# A nanobody against a Colwelliaceae formate dehydrogenase

The surface this nanobody covers is mostly helical, with a tyrosine from a loop at one edge. Aromatic and aliphatic side chains share it with amides and a few charges. It belongs to a formate dehydrogenase from Colwelliaceae, and the sequence used here may be just one domain of that enzyme.

Target sequence: MTTTLTSVIKMCNQISDNIGLHLTSEQAVYKVVNHLQLFWAKSMKDDLITYFQNDGTLLNETSKKAAAQITNLQSSYSD

Starting nanobody: EVQLVESGGGVVQPGGSLRLSCVASRINVRYTFMAWYRQTPGNQRDWLATIYLKDLTDYADSVKGRFTVSRDNAKNTVYLQMNSLRPEDTALYYCRDLFGDYWGQGTLVTVSS

Predicted complex (target, then binder):
Amino acid sequence: MTTTLTSVIKMCNQISDNIGLHLTSEQAVYKVVNHLQLFWAKSMKDDLITYFQNDGTLLNETSKKAAAQITNLQSSYSD
Amino acid sequence: EVQLVESGGGVVQPGGSLRLSCVASRINVRYTFMAWYRQTPGNQRDWLATIYLKDLTDYADSVKGRFTVSRDNAKNTVYLQMNSLRPEDTALYYCRDLFGDYWGQGTLVTVSS
């Protein structure tokens, strides 16, 4: 696993841990997804999604759900 | 391709209200995150609000309590209701499809006495 991928996993988990405090699971997931879409480069999001699809075991529960939600929302733009 | 068209901007006195509209084509606003931003000359676009799935919402601290984002799925339109407007709210306002990364051309809001 590359140093860049390790950083992406760590950052996503940290964001999820911070945002998820005192929120419902669904709100936390949407807020994490919003943060990633607002502030993360495409390459970082692609690395996260690829890792989620191939392994995902180092992602916490909120981060896994956020990655799944991004995958679902992006599928609308295939054509 | 996707088009987003903002409207509803204008000149309003401090303390006034405006409702901005963003009409979308070739996407369904129900199935994406839609966001509002604003921009003053010489500055980057500032995020204001996002509407999520199931009409859940989030706001920047600077506008929370004064601005409300909503949508009308039948009209494929997203709204920004702006209340208690201040001179510092003067800006060009944009809607954005967060997942398609599409932007409108913007609508100008001027708050002045």

The structures and effects on binding described here are computed, so they are plausible estimates and not measurements. Residues are numbered sequentially along each chain, without an antibody numbering scheme.

In the starting model, CDR2 lies along the target's Glu26, Tyr30, Lys31 and Asn34. CDR1 reaches Tyr30, Val33, Leu73 and Tyr77, while CDR3 covers the patch from Gln37 across to Tyr77. The framework's Trp47 rests on the target's Leu38. Each trial changes the baseline, meaning the best design so far, and is compared with it.

## Tyr77 and the helix under CDR2

Trial 1 makes D97A in CDR3, where the binder's Asp97 hydrogen-bonds to the target's Tyr77 and lies against it. For the D97A variant, the predicted affinity declines sharply, and the starting design remains the baseline. The model cannot place this variant reliably on the target. Alanine has no group to accept a hydrogen bond from a tyrosine hydroxyl, so the change probably removes an anchor for the loop.

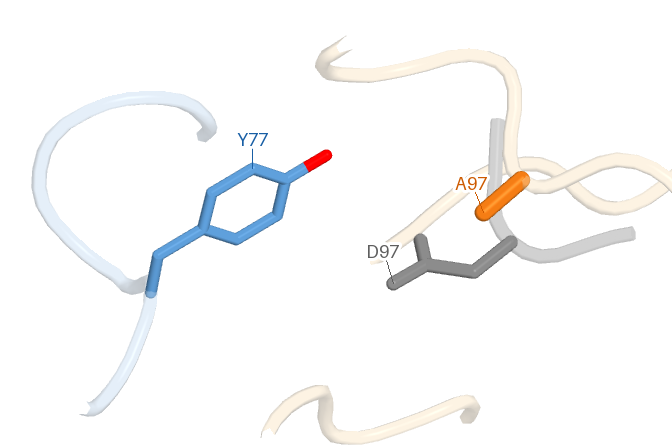
D97A beside the target's Tyr77, with the old side chain in gray, the new one in orange and the target in blue. Throughout, dashed lines are the polar contacts of just the one model drawn; the text counts only contacts that most of the models share.

Trial 2 makes Y52M/D58E/L98S. In CDR2, Tyr52 lies across the target's Tyr30, Lys31 and Asn34 and hydrogen-bonds to Asn34, while Asp58 forms a salt bridge with Lys31. In CDR3, Leu98 touches the target's Gln37 and makes a backbone hydrogen bond to it. Predicted binding strength for this variant seems higher than for the baseline, and all three changes are carried forward.

Met52 covers the same target residues without the hydrogen bond, Glu58 rests against Lys31, and Ser98 only grazes Gln37. The binder's Leu56 also picks up Lys31, while its Leu53 loses Leu73. A flexible methionine may fit the helix more easily than a rigid ring, but this trial cannot assign the gain to any one change.

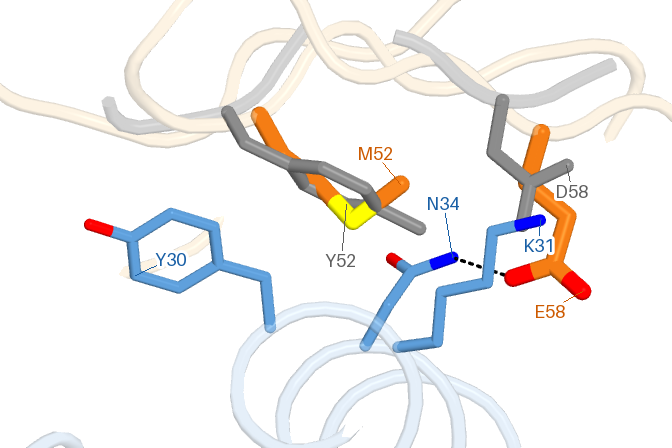
Y52M and D58E with the target's Tyr30, Lys31 and Asn34.

Trial 3 makes M52Y, returning tyrosine to the place where Met52 covers the target's Tyr30, Lys31 and Asn34. Against the baseline, M52Y is predicted to be much weaker, so methionine stays. No dependable binding arrangement emerges. Tyrosine sat here in the starting design, which suggests that its fit depends on its surroundings, now including Glu58 and Ser98.

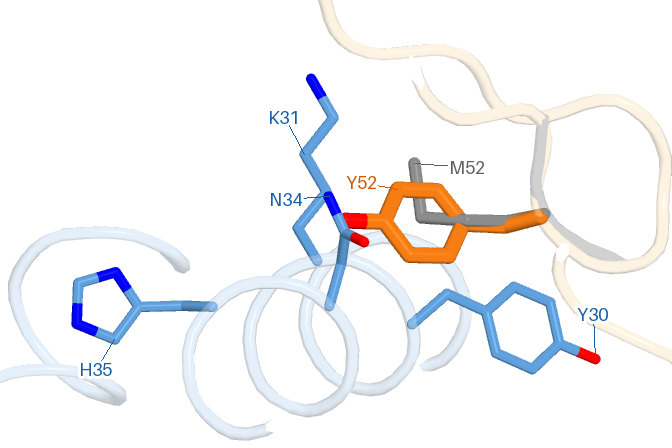
M52Y, laid onto the earlier design's pose, with the target's Tyr30, Lys31, Asn34 and His35.

## Gln37 and the hydrophobic patch

Trial 4 makes S98L, restoring leucine where the binder's Ser98 hardly reaches the target's Gln37. The computed call on S98L is favorable, and the baseline becomes the starting design with Y52M/D58E. Leu98 regains the backbone hydrogen bond and lies against both Gln37 and Leu38, although the binder's Ile27 loses touch with Tyr77. Leucine probably supplies nonpolar contact that serine is too short to make and helps hold the backbone in place. This also suggests that the gain in trial 2 came despite L98S.

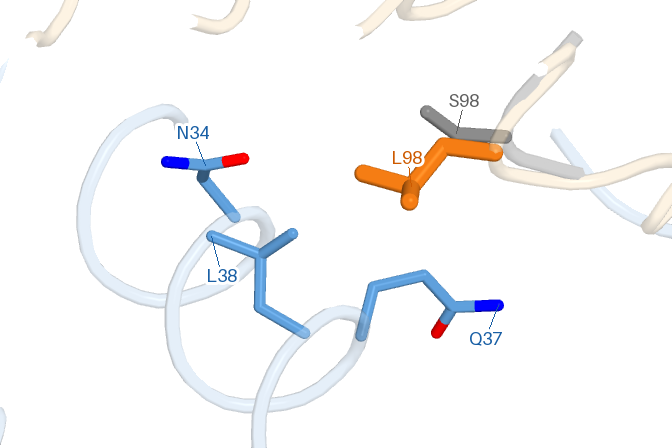
S98L with the target's Asn34, Gln37 and Leu38.

Trial 5 makes L53Y/L98T/F99L. The binder's Leu53 touches the target's Tyr30, Leu98 sits on Gln37 and Leu38, and Phe99 spans Val33, Gln37, Ile70, Leu73 and Tyr77. Once these changes are made, the modelled interaction is severely undermined, and none is kept.

Tyr53 still touches Tyr30. Thr98 retains the backbone hydrogen bond but loses the packing, and Leu99 reaches only Leu73. Nearby, the binder's Phe33 pulls away from Leu73 and its Asp97 no longer lies against Tyr77, though Glu58 gains contact with Lys31. Poorer filling under CDR3 is the likeliest cause, but the individual changes are not separated.

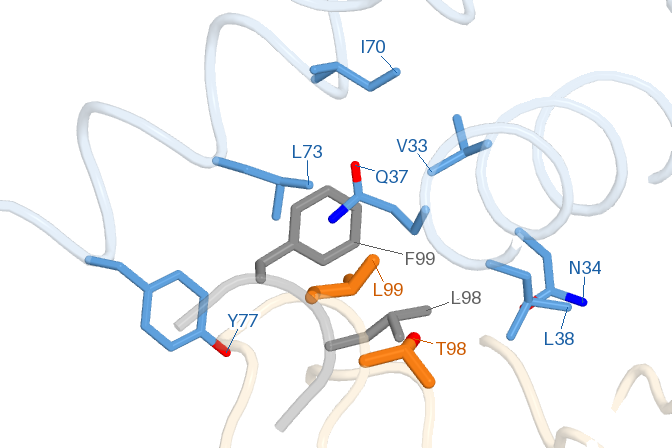
F99L and L98T with the target's Val33, Asn34, Gln37, Leu38, Ile70, Leu73 and Tyr77.

## Polar contacts at Glu26, Tyr77 and Asn34

Trial 6 makes T32L/L53Q/K54N. Thr32 in CDR1 hydrogen-bonds to the target's Tyr77, while in CDR2 Leu53 rests on Tyr30 and Lys54 lies along Glu26 in a salt bridge. The binder with these changes is predicted to underperform the baseline by a wide margin and is set aside. Leu32 only brushes Tyr77, Gln53 keeps its contact with Tyr30 and adds a hydrogen bond, and Asn54 hydrogen-bonds to Glu26. The new bonds may be poor compensation for losing both a charge pair and the threonine hydroxyl.

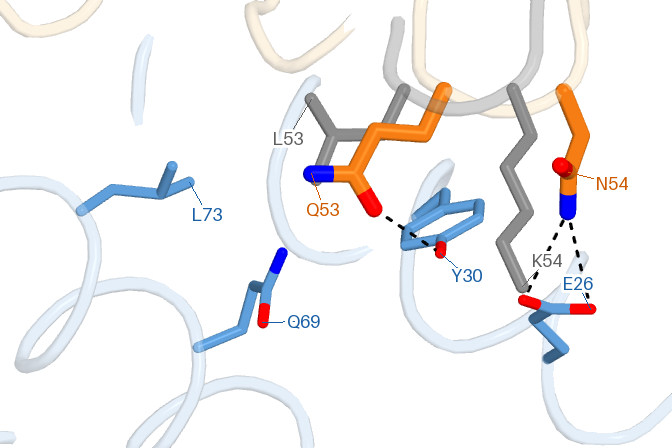
L53Q and K54N with the target's Glu26, Tyr30, Gln69 and Leu73.

Trial 7 makes D97V at the binder aspartate that touches and hydrogen-bonds to the target's Tyr77. The expected affinity drops steeply for this variant, and Asp97 is retained. The model finds no convincing way to dock it. Valine offers more bulk than alanine and does not rescue the position, which points to a need for the polar carboxylate.

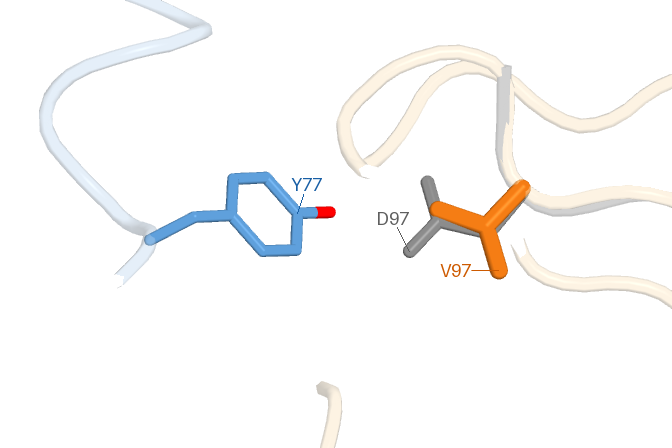
D97V, laid onto the earlier design's pose, beside the target's Tyr77.

Trial 8 makes T50Q in CDR2, where Thr50 sits against the target's Asn34 and hydrogen-bonds to it. Computed binding strength for T50Q seems far lower than for the baseline, so threonine stays. The variant's position on the target is uncertain. Glutamine can also form hydrogen bonds, but it is probably too long for a space in which a short side chain already reaches its partner.

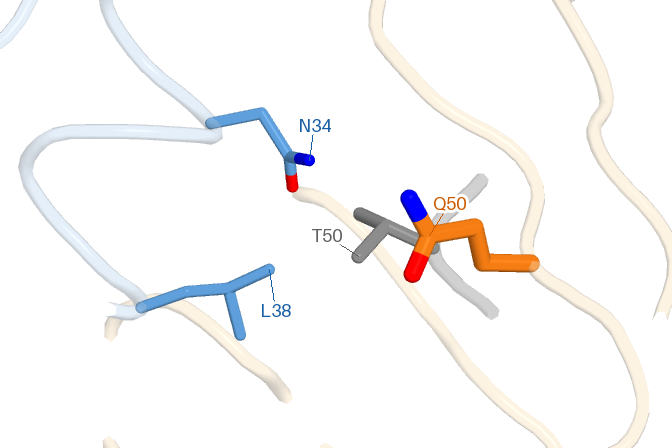
T50Q with the target's Asn34 and Leu38.

## Around Tyr30, Leu73 and Leu38

Trial 9 makes F33Y in CDR1, where Phe33 contacts the target's Tyr30, Val33, Asn34 and Leu73. F33Y and the baseline are predicted to be about equivalent, and phenylalanine is kept. Tyr33 preserves the ring contacts and adds hydrogen bonds to the target's Gln69 and the backbone of Tyr30. The binder's Lys54 also gains contact with Tyr30, and its Glu58 with Lys31. The new bonds may only repay the cost of taking a hydroxyl out of water.

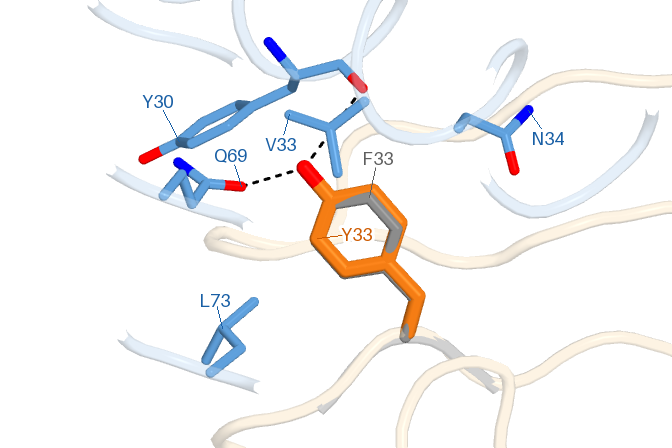
F33Y with the target's Tyr30, Val33, Asn34, Gln69 and Leu73.

Trial 10 makes L98Y at the CDR3 leucine that lies on the target's Gln37 and Leu38 and bonds to Gln37 through its backbone. The predicted effect of L98Y is strongly unfavorable, and leucine remains. The model yields no trustworthy complex. A long, rigid ring may not fit where leucine does, and could push the backbone away from Gln37.

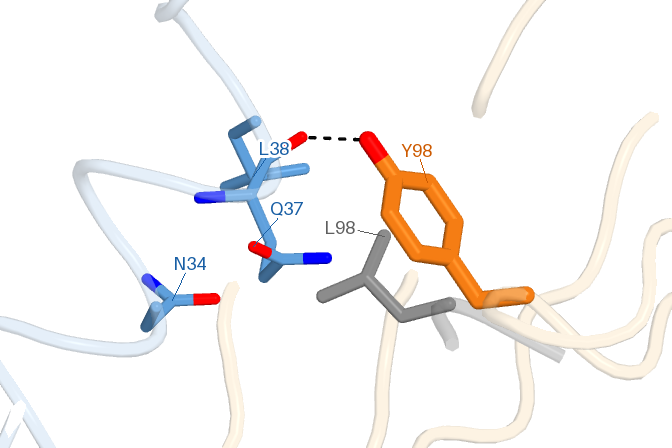
L98Y with the target's Asn34, Gln37 and Leu38.

Trial 11 makes Y31F in CDR1, where Tyr31 has only a glancing contact with the target's Leu73. With Y31F, the modelled interaction is preserved at about the baseline level, and the change is not adopted. Phe31 is just as marginal to the interface, so the hydroxyl appears to contribute little.

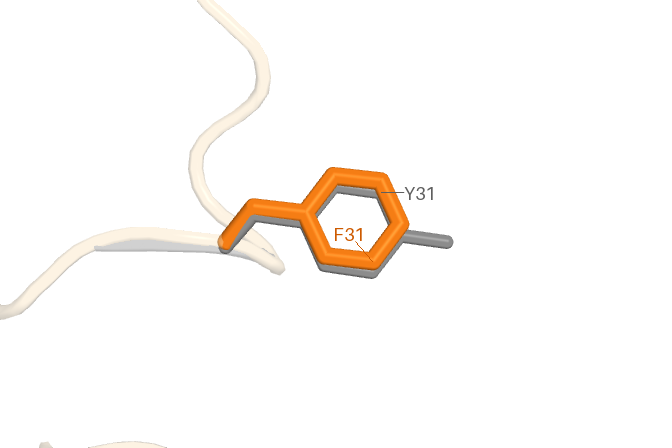
Y31F, with no target residue close enough to be drawn.

## Along the helix from Gln27 to Leu38

Trial 12 makes M52Y again, now with Leu98 in place and with Met52 still covering the target's Tyr30, Lys31 and Asn34. This binder is predicted to fall far short of the baseline, and Met52 stays. Once more the model cannot settle on a placement. The variant differs from the starting design only by D58E, so Tyr52 and Glu58 appear to be a poor pairing. They may compete for room near Lys31, although no contacts are available to confirm it.

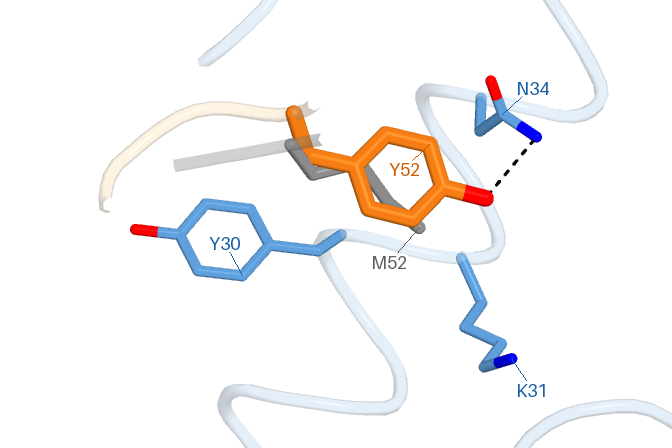
M52Y with the target's Tyr30, Lys31 and Asn34.

Trial 13 makes F33D/T50D/F99I. The binder's Phe33 and Phe99 together cover the patch around the target's Val33 and Leu73, and Thr50 hydrogen-bonds to Asn34. Predicted affinity for this variant declines greatly, and the baseline is unchanged. No reliable complex is obtained. Removing both rings and bringing acids into a closely packed region is plausibly too costly, though the share of each change is unknown.

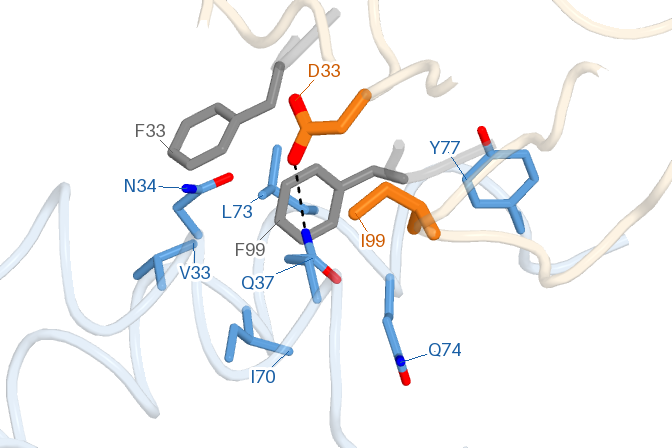
F99I and F33D with the target's Val33, Asn34, Gln37, Ile70, Leu73, Gln74 and Tyr77.

Trial 14 makes T57D in CDR2, where Thr57 scarcely touches the target's Lys31. Modelled binding strength for T57D seems roughly level with the baseline, which keeps its threonine. Asp57 is similarly distant and forms no salt bridge, while the neighboring Glu58 gains some contact with Lys31. An acid near a lysine apparently adds little unless it can reach the charged group.

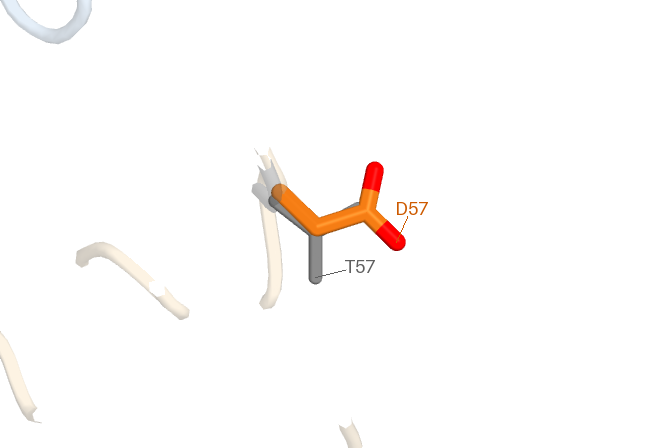
T57D, with no target residue near enough to be drawn.

Trial 15 makes L98H, again replacing the binder leucine that meets the target's Gln37 and Leu38. Compared with the baseline, L98H is expected to be much weaker and is dropped. The model gives it no credible position on the target. Histidine is smaller than tyrosine but also flat and partly polar, so this site probably prefers an aliphatic shape.

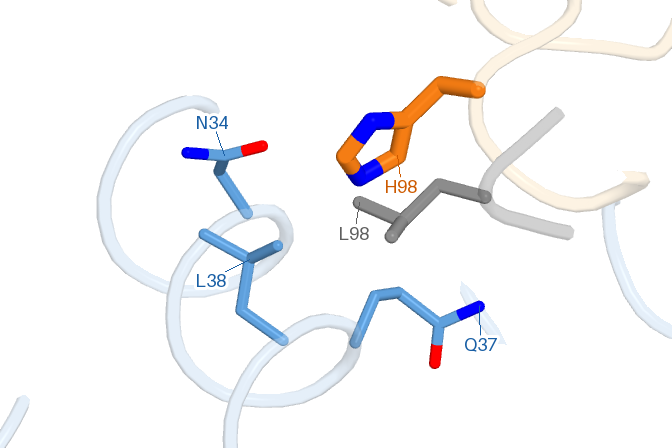
L98H with the target's Asn34, Gln37 and Leu38.

Trial 16 makes L56D in CDR2, where Leu56 lies over the target's Gln27, Tyr30 and Lys31. The computed verdict on L56D is very unfavorable, so Leu56 is retained. Asp56 keeps only a faint contact with Gln27, and across the interface the binder's Asp97 stops lying against Tyr77. Despite the nearby positive charge, this site seems to need a nonpolar side chain to cover the tyrosine ring and the lysine's carbon chain.

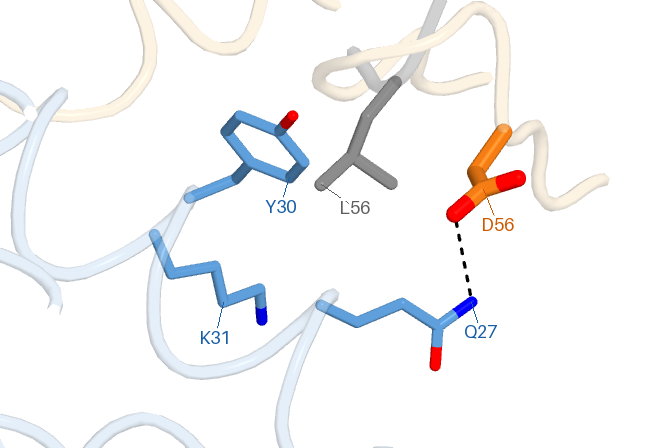
L56D with the target's Gln27, Tyr30 and Lys31.

Trial 17 makes T50L/E58D/L98F. The binder's Thr50 hydrogen-bonds to the target's Asn34, Glu58 forms a salt bridge with Lys31, and Leu98 sits on Gln37 and Leu38. Once these changes are made, the predicted interaction is badly weakened, and the baseline stands. The variant cannot be docked with any certainty. A larger residue at 50 and a ring at 98 both echo earlier losses, but neither is isolated here, and the effect of E58D cannot be judged.

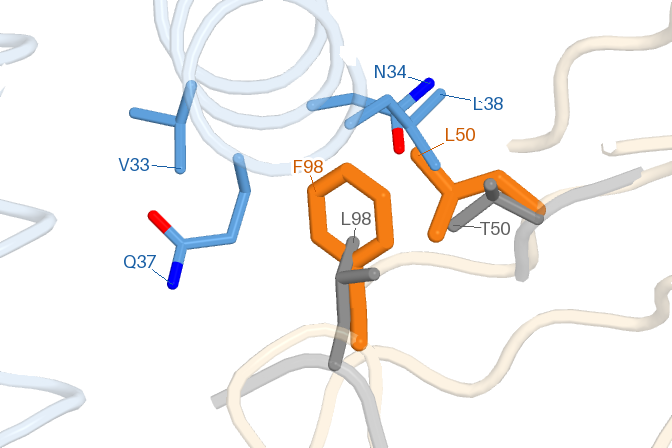
L98F and T50L, laid onto the earlier design's pose, with the target's Val33, Asn34, Gln37 and Leu38.

## The interface as a whole

The best design is the baseline from trial 4, which differs from the start by Y52M/D58E. It is predicted to bind far better than the starting nanobody, and its interface is modelled with confidence.

Final nanobody: EVQLVESGGGVVQPGGSLRLSCVASRINVRYTFMAWYRQTPGNQRDWLATIMLKDLTEYADSVKGRFTVSRDNAKNTVYLQMNSLRPEDTALYYCRDLFGDYWGQGTLVTVSS

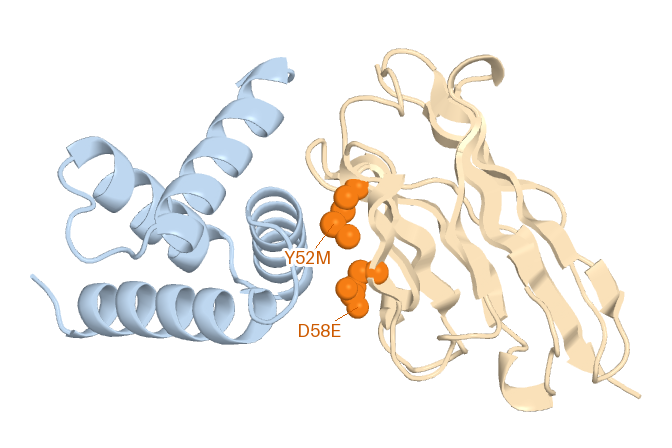
The final complex, with the target in pale blue, the binder in pale orange and the side chains that differ from the start as orange spheres.

The predictions favor a binder that covers the target's Val33 and Leu73 patch with aromatic rings at 33 and 99. Phenylalanine and tyrosine serve about equally at 33, while the evidence for Phe99 comes only from combined changes. Beside them, Leu98 suits Gln37 and Leu38 better than serine or a ring, and the framework's Trp47 covers Leu38 and Phe39.

Along the target's Tyr30 and Lys31, the predictions favor nonpolar side chains at 52 and 56, with Glu58 supplying the salt bridge. Methionine is preferred at 52 when Glu58 is present. The favored polar anchors are Asp97 against Tyr77 and the short Thr50 against Asn34. Thr32 at Tyr77 and Lys54 at Glu26 also look worth keeping, although they were only changed together.

The choices to avoid, on these predictions, are small nonpolar residues at 97, a longer side chain at 50, rings at 98, aspartate at 56 and Tyr52 alongside Glu58. Binder positions 31 and 57 lie at the rim, where the changes tried make little predicted difference.